The target is the STAS/SEC14 domain-containing protein from Aureibacter tunicatorum.

Target sequence: MKKEQFTLYYNPKNKILYQTWIGFMDSEKFKKCCDEILSTCKKHDVIGYISDSKKQSIVPKEGIEYAIKISDEIKKCGVEFEAHVKPDNPFGKLSVLEYYEQKNINGGTINIFNTIQQAEDWINSSRKDLL

Starting antibody Fv, with heavy (HC) and light (LC) chains each numbered sequentially: VH: EVKLHQSGAELVNPGASVKISCKAPGYISIFSPMEWVKQRPGHGLEWIGEIIIASGAANYNEKFKDKATFTADTSSNTAYMQLSSLTSDDSAVYYCAKYFLLYWGQGTTVTVSS VL: DIELTQSPSSMYASLGERVTITCKASQDIQGFLNWFQQKPGKSPKTLIYHADKLADGVPSRFSGSGSGQDYSLIISSLEFEDMGIYYCLQYLSEPYTFGGGTKLELK

Predicted complex (target, then binder):
Amino acid sequence: MKKEQFTLYYNPKNKILYQTWIGFMDSEKFKKCCDEILSTCKKHDVIGYISDSKKQSIVPKEGIEYAIKISDEIKKCGVEFEAHVKPDNPFGKLSVLEYYEQKNINGGTINIFNTIQQAEDWINSSRKDLL
Amino acid sequence: EVKLHQSGAELVNPGASVKISCKAPGYISIFSPMEWVKQRPGHGLEWIGEIIIASGAANYNEKFKDKATFTADTSSNTAYMQLSSLTSDDSAVYYCAKYFLLYWGQGTTVTVSS
Amino acid sequence: DIELTQSPSSMYASLGERVTITCKASQDIQGFLNWFQQKPGKSPKTLIYHADKLADGVPSRFSGSGSGQDYSLIISSLEFEDMGIYYCLQYLSEPYTFGGGTKLELK
């Protein structure tokens, strides 16, 4: 049985969209997954998302460029917080670093953590400051 | 050429704590980990752990989890390592490093005396 | 933890000689290995990253090779300024670990 490389789960109780990425994915598949995330953010009241990259490998350059574009579109849907879980392997770490460098951000509404729990805590703490 | 600047040498008493700083230039990403390394004569180099300055998220080598504590100041792009309950075994040069230890700070010598 | 074993622990070599230093990992590290040079009283300086990539500003007489568990640092023609201690590092998995070092001396 082949392992699922991408999963998406929306929790309406906390309004967080959870993404899990496993292994390598070519640009075309990666872009389709990004499109699914955006589509889901248009359908639901999403305040933040958590990208679990722990087992993610290298992301193709075209995929990183597309993810940046989609992140901007997701923000327009009212999604305030973007959290990432740090990859374990060096290829994944470098891909996430490239994403952050190309997006040219200094933190605030986008951040990176070691665990899903830390990312959830950050989103919940930040939403209280908005309310 | 990346210049990581560490705080100066420390002479401290056994049982005390010391806090070492490592400042990265503003153009260096706050999202890439800052690594910490210990070097003692006769014991080589040991990875202590890393911290992501942006989030404060830290990972520790199990050997050092009860010895070292990492903190960060995002606005100054500065990482800190506190060493607690100092003994003579903690006398060493401590380095910070970036990008999988590609770039190194100048080192901070900690000497635990009498 | 992944152990790295460097060989030799120390060596003497003549100017112009080809020098090879080896680093053996206890498991496959997939090329996630760096080489550093350290001179007395100074910070480590990265020579090679990701097994075979030359770091910026490093002379082309330095090269790296290897895969799996077996890696080498090569100095094609030894120069006086190459004296010092050489370390390997693996960064495939935490904790990151270093080799024991190879002291290179002129003779």
């Amino acid at each position: 049985m082949k392992k699922e490389q991408f999963t998406l789960y929306y929790n309406p109780k906390n309004k967080i969209l959870y993404q899990t990425w496993i292994g390598f994915m070519d640009s075309e598949k990666f872009k389709k997954c990004c499109d699914e995330i955006l589509s889901t953010c248009k359908k639901h009241d999403v305040i933040g998302y958590i990208s679990d990259s722990k087992k993610q490998s290298i992301v193709p350059k075209e995929g990183i460029e597309y993810a940046i574009k989609i992140s901007d579109e997701i923000k327009k849907c009212g999604v305030e917080f973007e959290a990432h879980v740090k990859p374990d392997n060096p290829f994944g770490k470098l891909s996430v670093l490239e994403y952050y460098e190309q997006k040219n951000i200094n933190g605030g509404t986008i951040n990176i953590f070691n665990t899903i729990q830390q990312a959830e805590d950050w989103i919940n703490s930040s939403r209280k400051d908005l309310l | 050429e990346v210049k990581l600047h560490q705080s100066g040498a420390e002479l401290v008493n056994p049982g005390a704590s010391v806090k070492i700083s490592c400042k990265a230039p503003g153009y260096i990403s706050i999202f890439s980990p800052m690594e910490w390394v210990k070097q003692r004569p006769g014991h080589g180099l040991e990875w202590i752990g890393e911290i992501i300055i942006a989030s404060g998220a830290a990972n520790y080598n199990e050997k050092f989890k009860d010895k070292a504590t990492f903190t960060a100041d995002t606005s100054s792009n500065t990482a800190y390592m506190q060493l607690s309950s100092l003994t003579s075994d903690d006398s060493a040069v401590y380095y910070c490093a970036k990008y999988f230890l590609l770039y190194w700070g100048q080192g901070t010598t900690v000497t635990v005396s009498s | 933890d992944i152990e790295l074993t460097q060989s030799p622990s120390s060596m003497y070599a003549s100017l112009g000689e080809r020098v090879t230093i080896t680093c053996k990992a206890s498991q496959d590290i997939q090329g996630f290995l760096n080489w550093f040079q350290q001179k007395p009283g100074k910070s480590p300086k990265t020579l090679i990253y990701h097994a075979d990539k030359l770091a910026d500003g490093v002379p082309s007489r330095f090269s790296g090779s290897g895969s799996g568990q077996d890696y080498s640092l090569i100095i094609s023609s030894l120069e006086f300024e190459d004296m010092g201690i050489y370390y390997c590092l693996q960064y495939l998995s935490e904790p990151y670990t270093f080799g024991g070092g190879t002291k290179l001396e002129l003779k």

All structures and binding outcomes here were computed, and none was tested by experiment.

## Trial 1: HC Ala58

Mutating HC Ala58 to Ser in the starting design, the first template, sharply reduced predicted binding. This CDR-H2 alanine had hydrogen bonded to target Asn114 through its backbone, and the variant could not be placed reliably on the target. Serine could make the same backbone bond, so the contacts did not explain the loss.

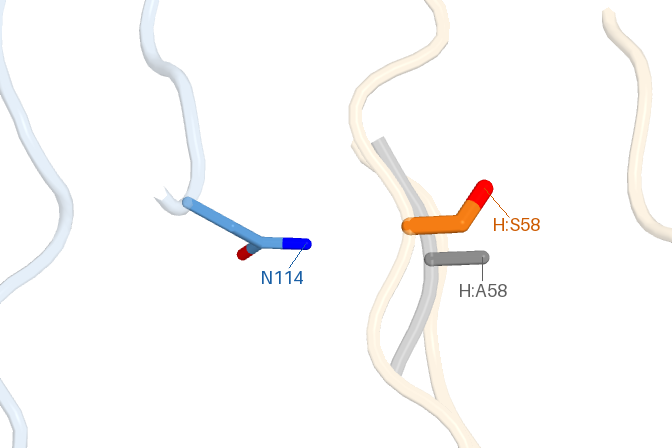
HC Ala58 to Ser beside target Asn114, with the old side chain gray, the new one orange and the target blue. The close-ups each come from a single predicted structure, whose polar contacts are dashed; the text goes by what most predictions agree on, which may be fewer bonds.

## Trial 2: HC Ala54

HC Ala54 to Leu, also in CDR-H2, was expected to hurt considerably. The alanine's backbone had bonded to target Asn111, whereas leucine gave no dependable binding arrangement. Its branched, nonpolar side chain may have fitted poorly beside that polar residue.

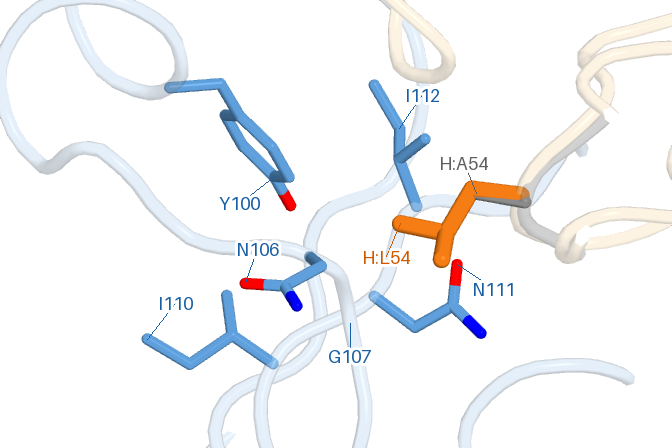
HC Ala54 to Leu, overlaid on the template's pose near target Gly107 and Asn111.

## Trial 3: HC Phe31 and Ser55

Combining HC Phe31 to Trp with HC Ser55 to Leu had a strongly negative predicted effect. In CDR-H1, Phe31 had rested against target Tyr100 and Ile105, while HC Ser55 had bonded to the backbone of target Ile112 and touched Phe113. The variant's placement was uncertain, and either the added bulk or the lost hydroxyl could have been responsible.

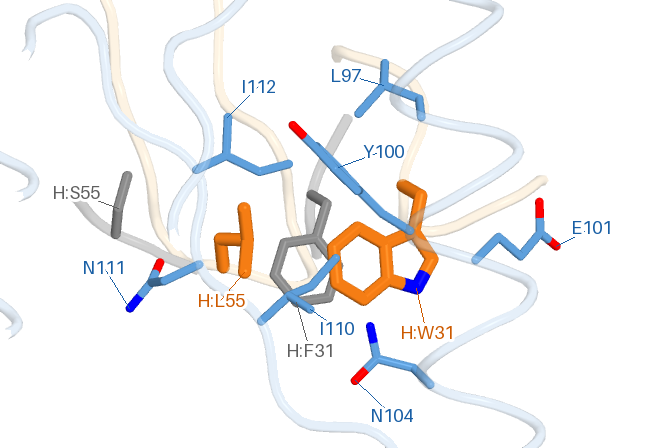
HC Phe31 to Trp and HC Ser55 to Leu, with target Tyr100, Ile110 and Ile112.

## Trial 4: HC Ala57

With HC Ala57 to Ser, predicted binding improved. This CDR-H2 residue kept its packing on target Phe113 and added hydrogen bonds to target Asn114, including its backbone, and Gln118. HC Phe31 also gained contact with target Gly107. A small hydroxyl apparently satisfied the polar neighbors without crowding them, and this design became the template.

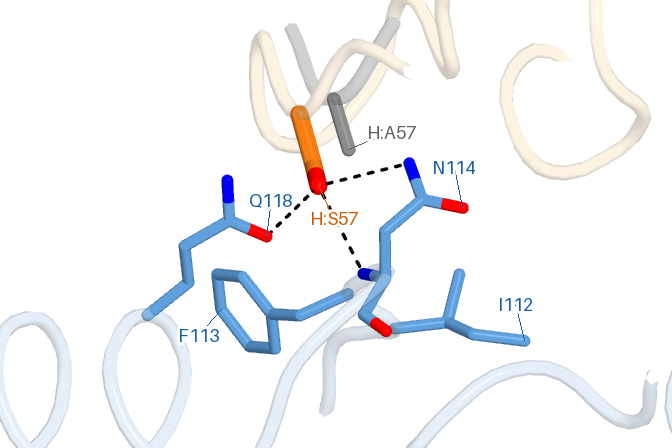
HC Ala57 to Ser among target Phe113, Asn114 and Gln118.

## Trial 5: HC Ser57 and LC Leu92

HC Ser57 to Asn, together with LC Leu92 to Tyr, was predicted to diminish binding greatly. No convincing complex emerged. The longer asparagine may have upset the serine's hydrogen bonds, but the tyrosine could also have mattered, since it enlarged a CDR-L3 residue that had only grazed target Asp88 and Pro90.

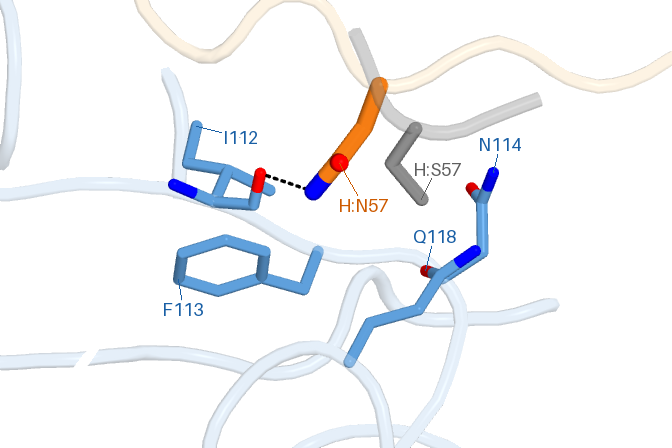
HC Ser57 to Asn near target Phe113, Asn114 and Gln118.

## Trial 6: HC Ser32

The predicted effect of HC Ser32 to Ile was strongly negative. Both side chains packed against Leu97 on a target helix, but neighboring HC Phe31 lost its contacts with target Asn106 and Gly107. The bulkier isoleucine perhaps nudged CDR-H1 out of position.

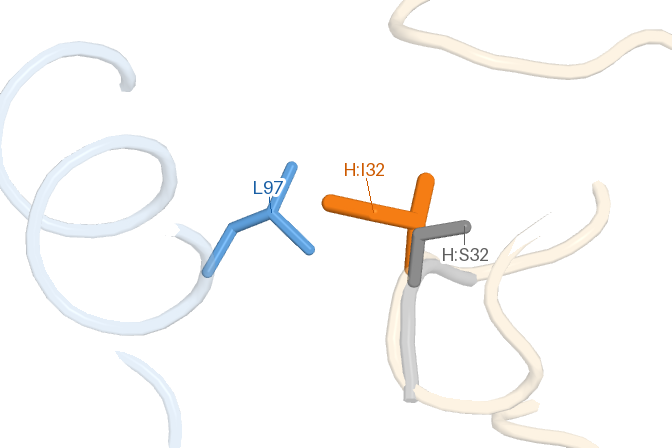
HC Ser32 to Ile next to target Leu97.

## Trial 7: HC Ile52

Changing HC Ile52 to Glu reduced predicted binding steeply. The CDR-H2 isoleucine had lain against target Lys86, Ile112 and Phe113, and glutamate left the binding mode unresolved. Even with a lysine nearby, placing a charge against those hydrophobic residues was probably costly.

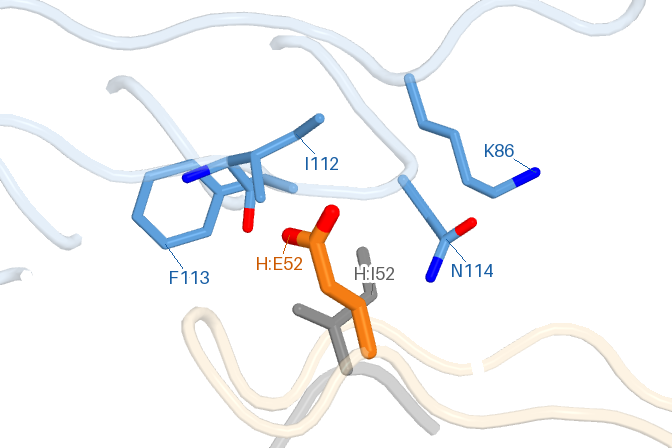
HC Ile52 to Glu, overlaid on the template's pose beside target Lys86, Ile112 and Phe113.

## Trial 8: HC Ile52 and LC Tyr96

Pairing HC Ile52 to Val with LC Tyr96 to Trp was expected to hurt badly. Valine shortened a packing side chain, and tryptophan removed the hydroxyl of a CDR-L3 tyrosine that had hydrogen bonded to target Lys93. The variant had no trustworthy placement, and the two effects could not be separated.

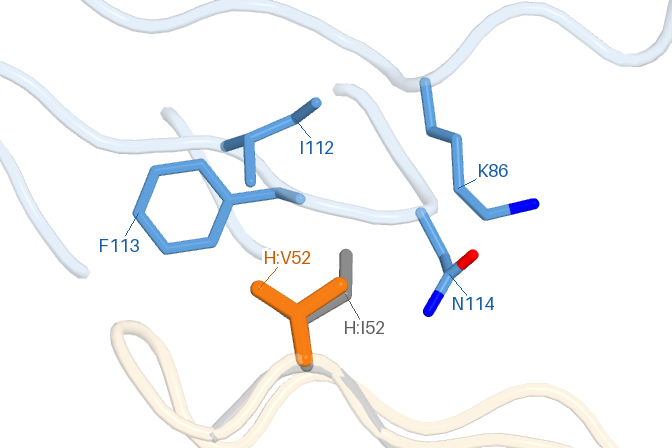
HC Ile52 to Val with target Lys86, Ile112 and Phe113.

## Trial 9: HC Pro33 and Ala54

HC Pro33 to Asp and HC Ala54 to Gln were together predicted to boost binding. Where the CDR-H1 proline had hardly reached target Lys86, aspartate packed against it and formed a salt bridge. HC Gln54 leaned on target Asn111 in place of the earlier backbone bond. Elsewhere, HC Asn59 gained a bond to target Asn114, while HC Phe31 lost contact with target Asn106 and Gly107.

The new charge pair was a plausible contributor, though neither mutation was tried alone. Both entered the template.

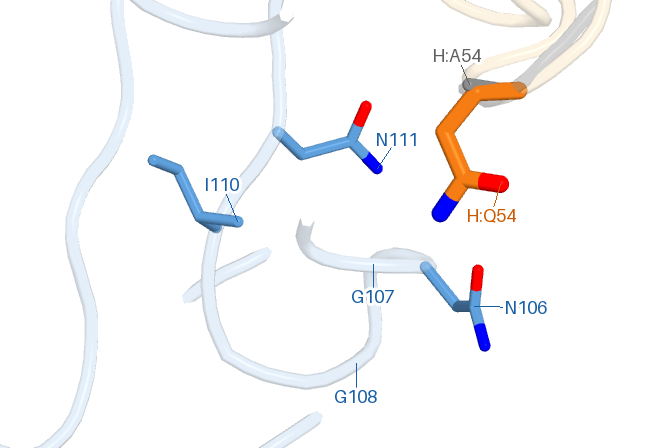
HC Ala54 to Gln near target Gly107 and Asn111.

## Trial 10: HC Ser32 and Glu50

Predicted binding was much reduced by HC Ser32 to Ile plus HC Glu50 to Arg. The serine had touched target Leu97, and the CDR-H2 glutamate had formed a salt bridge with target Lys86. The variant could not be positioned with confidence. Arginine likely repelled the lysine, although the isoleucine had already been unfavorable by itself.

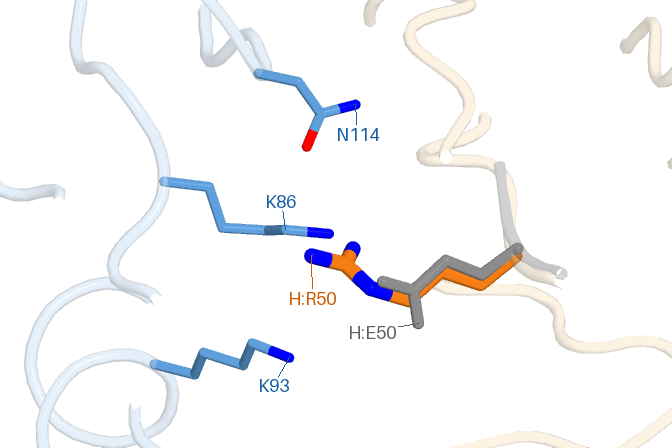
HC Glu50 to Arg, overlaid on the template's pose near target Lys86 and Lys93.

## Trial 11: HC Gln54 and LC Phe32

HC Gln54 to Trp with LC Phe32 to Trp had a large negative predicted effect. HC Trp54 kept the packing on target Asn111, bonded to it and reached Gly107. In CDR-L1, Trp32 added target Leu94 to its existing partners, Pro90 and Phe91. HC Glu50 gained a salt bridge to target Lys93, and the backbone of HC Ala58 replaced HC Asn59 in bonding to target Asn114. These mostly richer contacts did not account for the outcome.

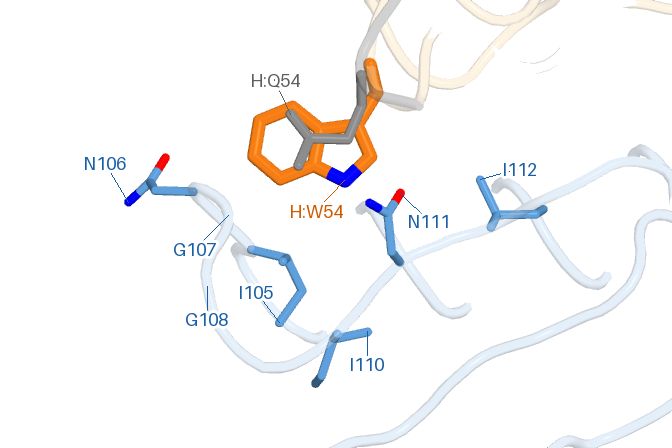
HC Gln54 to Trp beside target Asn106, Gly107 and Asn111.

## Trial 12: HC Ser57 and LC Leu92

Returning HC Ser57 to Ala while mutating LC Leu92 to Asp was predicted to diminish binding severely. No reliable complex was found. Alanine lacked the hydroxyl for bonding to target Asn114 and Gln118, and aspartate brought a like charge near target Asp88. Either could have contributed.

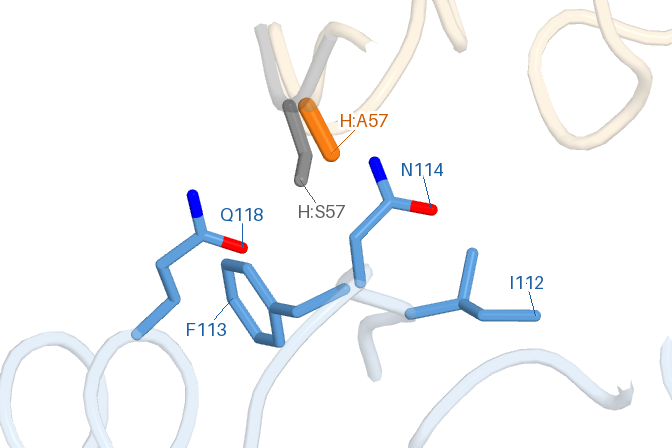
HC Ser57 to Ala, overlaid on the template's pose with target Phe113, Asn114 and Gln118.

## Trial 13: HC Gln54

HC Gln54 to Asn was expected to help. Glutamine had simply packed against target Asn111, but asparagine hydrogen bonded to both that residue and the backbone of target Gly107. HC Phe31 also regained its contact with that glycine. Shortening the side chain by one carbon seemed to align the amide with its partners, and the mutation joined the template.

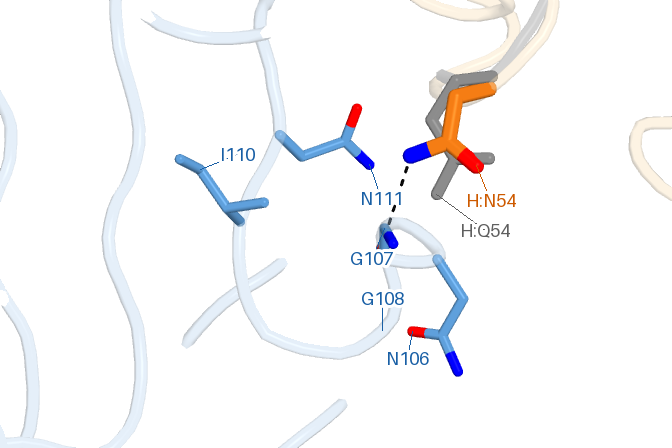
HC Gln54 to Asn with target Gly107 and Asn111.

## Trial 14: HC Phe31

Mutating HC Phe31 to Tyr greatly reduced predicted binding. Phenylalanine had nestled among target Tyr100, Gly107, Ile110 and Ile112. Tyrosine kept only Tyr100 of these and met target Glu101 and Asn104 instead, suggesting that its hydroxyl steered the ring away from a hydrophobic patch.

The changes spread. HC Asp33 and Glu50 gained salt bridges to target Lys93, and HC Asn54 traded its bond to target Gly107 for one to Tyr100. Meanwhile, HC Ser32 and Ile52 lost their packing on target Leu97 and Ile112, respectively.

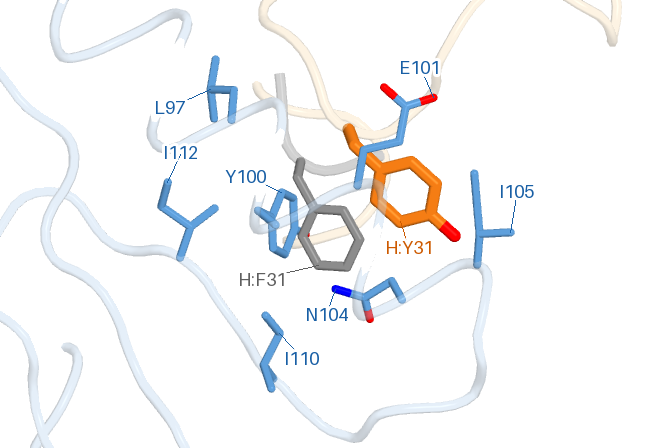
HC Phe31 to Tyr among target Tyr100, Glu101, Asn104, Ile110 and Ile112.

## The final design

The best design was the template from trial 13, carrying HC Pro33 to Asp, HC Ala54 to Asn and HC Ala57 to Ser. Its predicted binding was greatly improved over the start, and its interface was modelled with confidence.

Final sequence: VH: EVKLHQSGAELVNPGASVKISCKAPGYISIFSDMEWVKQRPGHGLEWIGEIIINSGSANYNEKFKDKATFTADTSSNTAYMQLSSLTSDDSAVYYCAKYFLLYWGQGTTVTVSS VL: DIELTQSPSSMYASLGERVTITCKASQDIQGFLNWFQQKPGKSPKTLIYHADKLADGVPSRFSGSGSGQDYSLIISSLEFEDMGIYYCLQYLSEPYTFGGGTKLELK

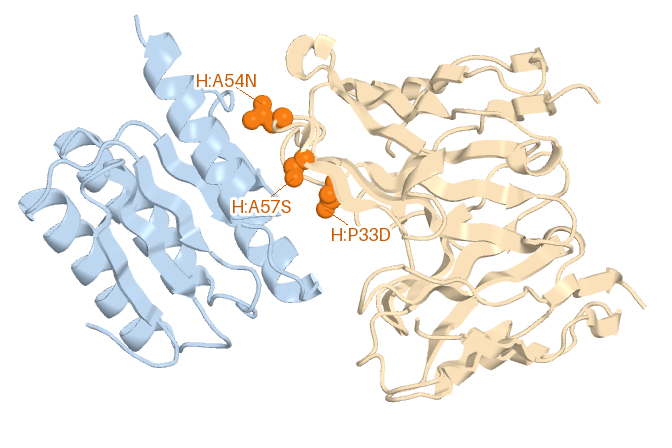
The final complex, with the target pale blue, the binder pale orange and side chains that differ from the start as orange spheres.

## What this target wants

The predictions favored compact polar residues in CDR-H2: HC Asn54 for target Gly107 and Asn111, HC Ser55 for the backbone of target Ile112, and HC Ser57 for target Asn114 and Gln118. They also favored acidic partners for the lysines, with HC Asp33 and Glu50 at target Lys86, and LC Glu94, supported by a hydrogen bond from LC Tyr96, at target Lys93.

Hydrophobic packing carried much of the rest. HC Phe31 and Ile52 covered the patch around target Ile112, while the aromatic HC Tyr99 and Phe100 and LC Phe32, His50 and Tyr91 lined the target's helical stretch from Pro90 to Leu97.

Single mutations argued against a ring hydroxyl at HC 31, isoleucine at HC 32, a negative charge at HC 52, leucine at HC 54 and serine at HC 58. New tryptophans and a charge reversal at HC 50 also fared poorly, though only tested alongside another mutation. Overall, the predictions favored short, well-placed polar side chains around the existing hydrophobic contacts over added bulk.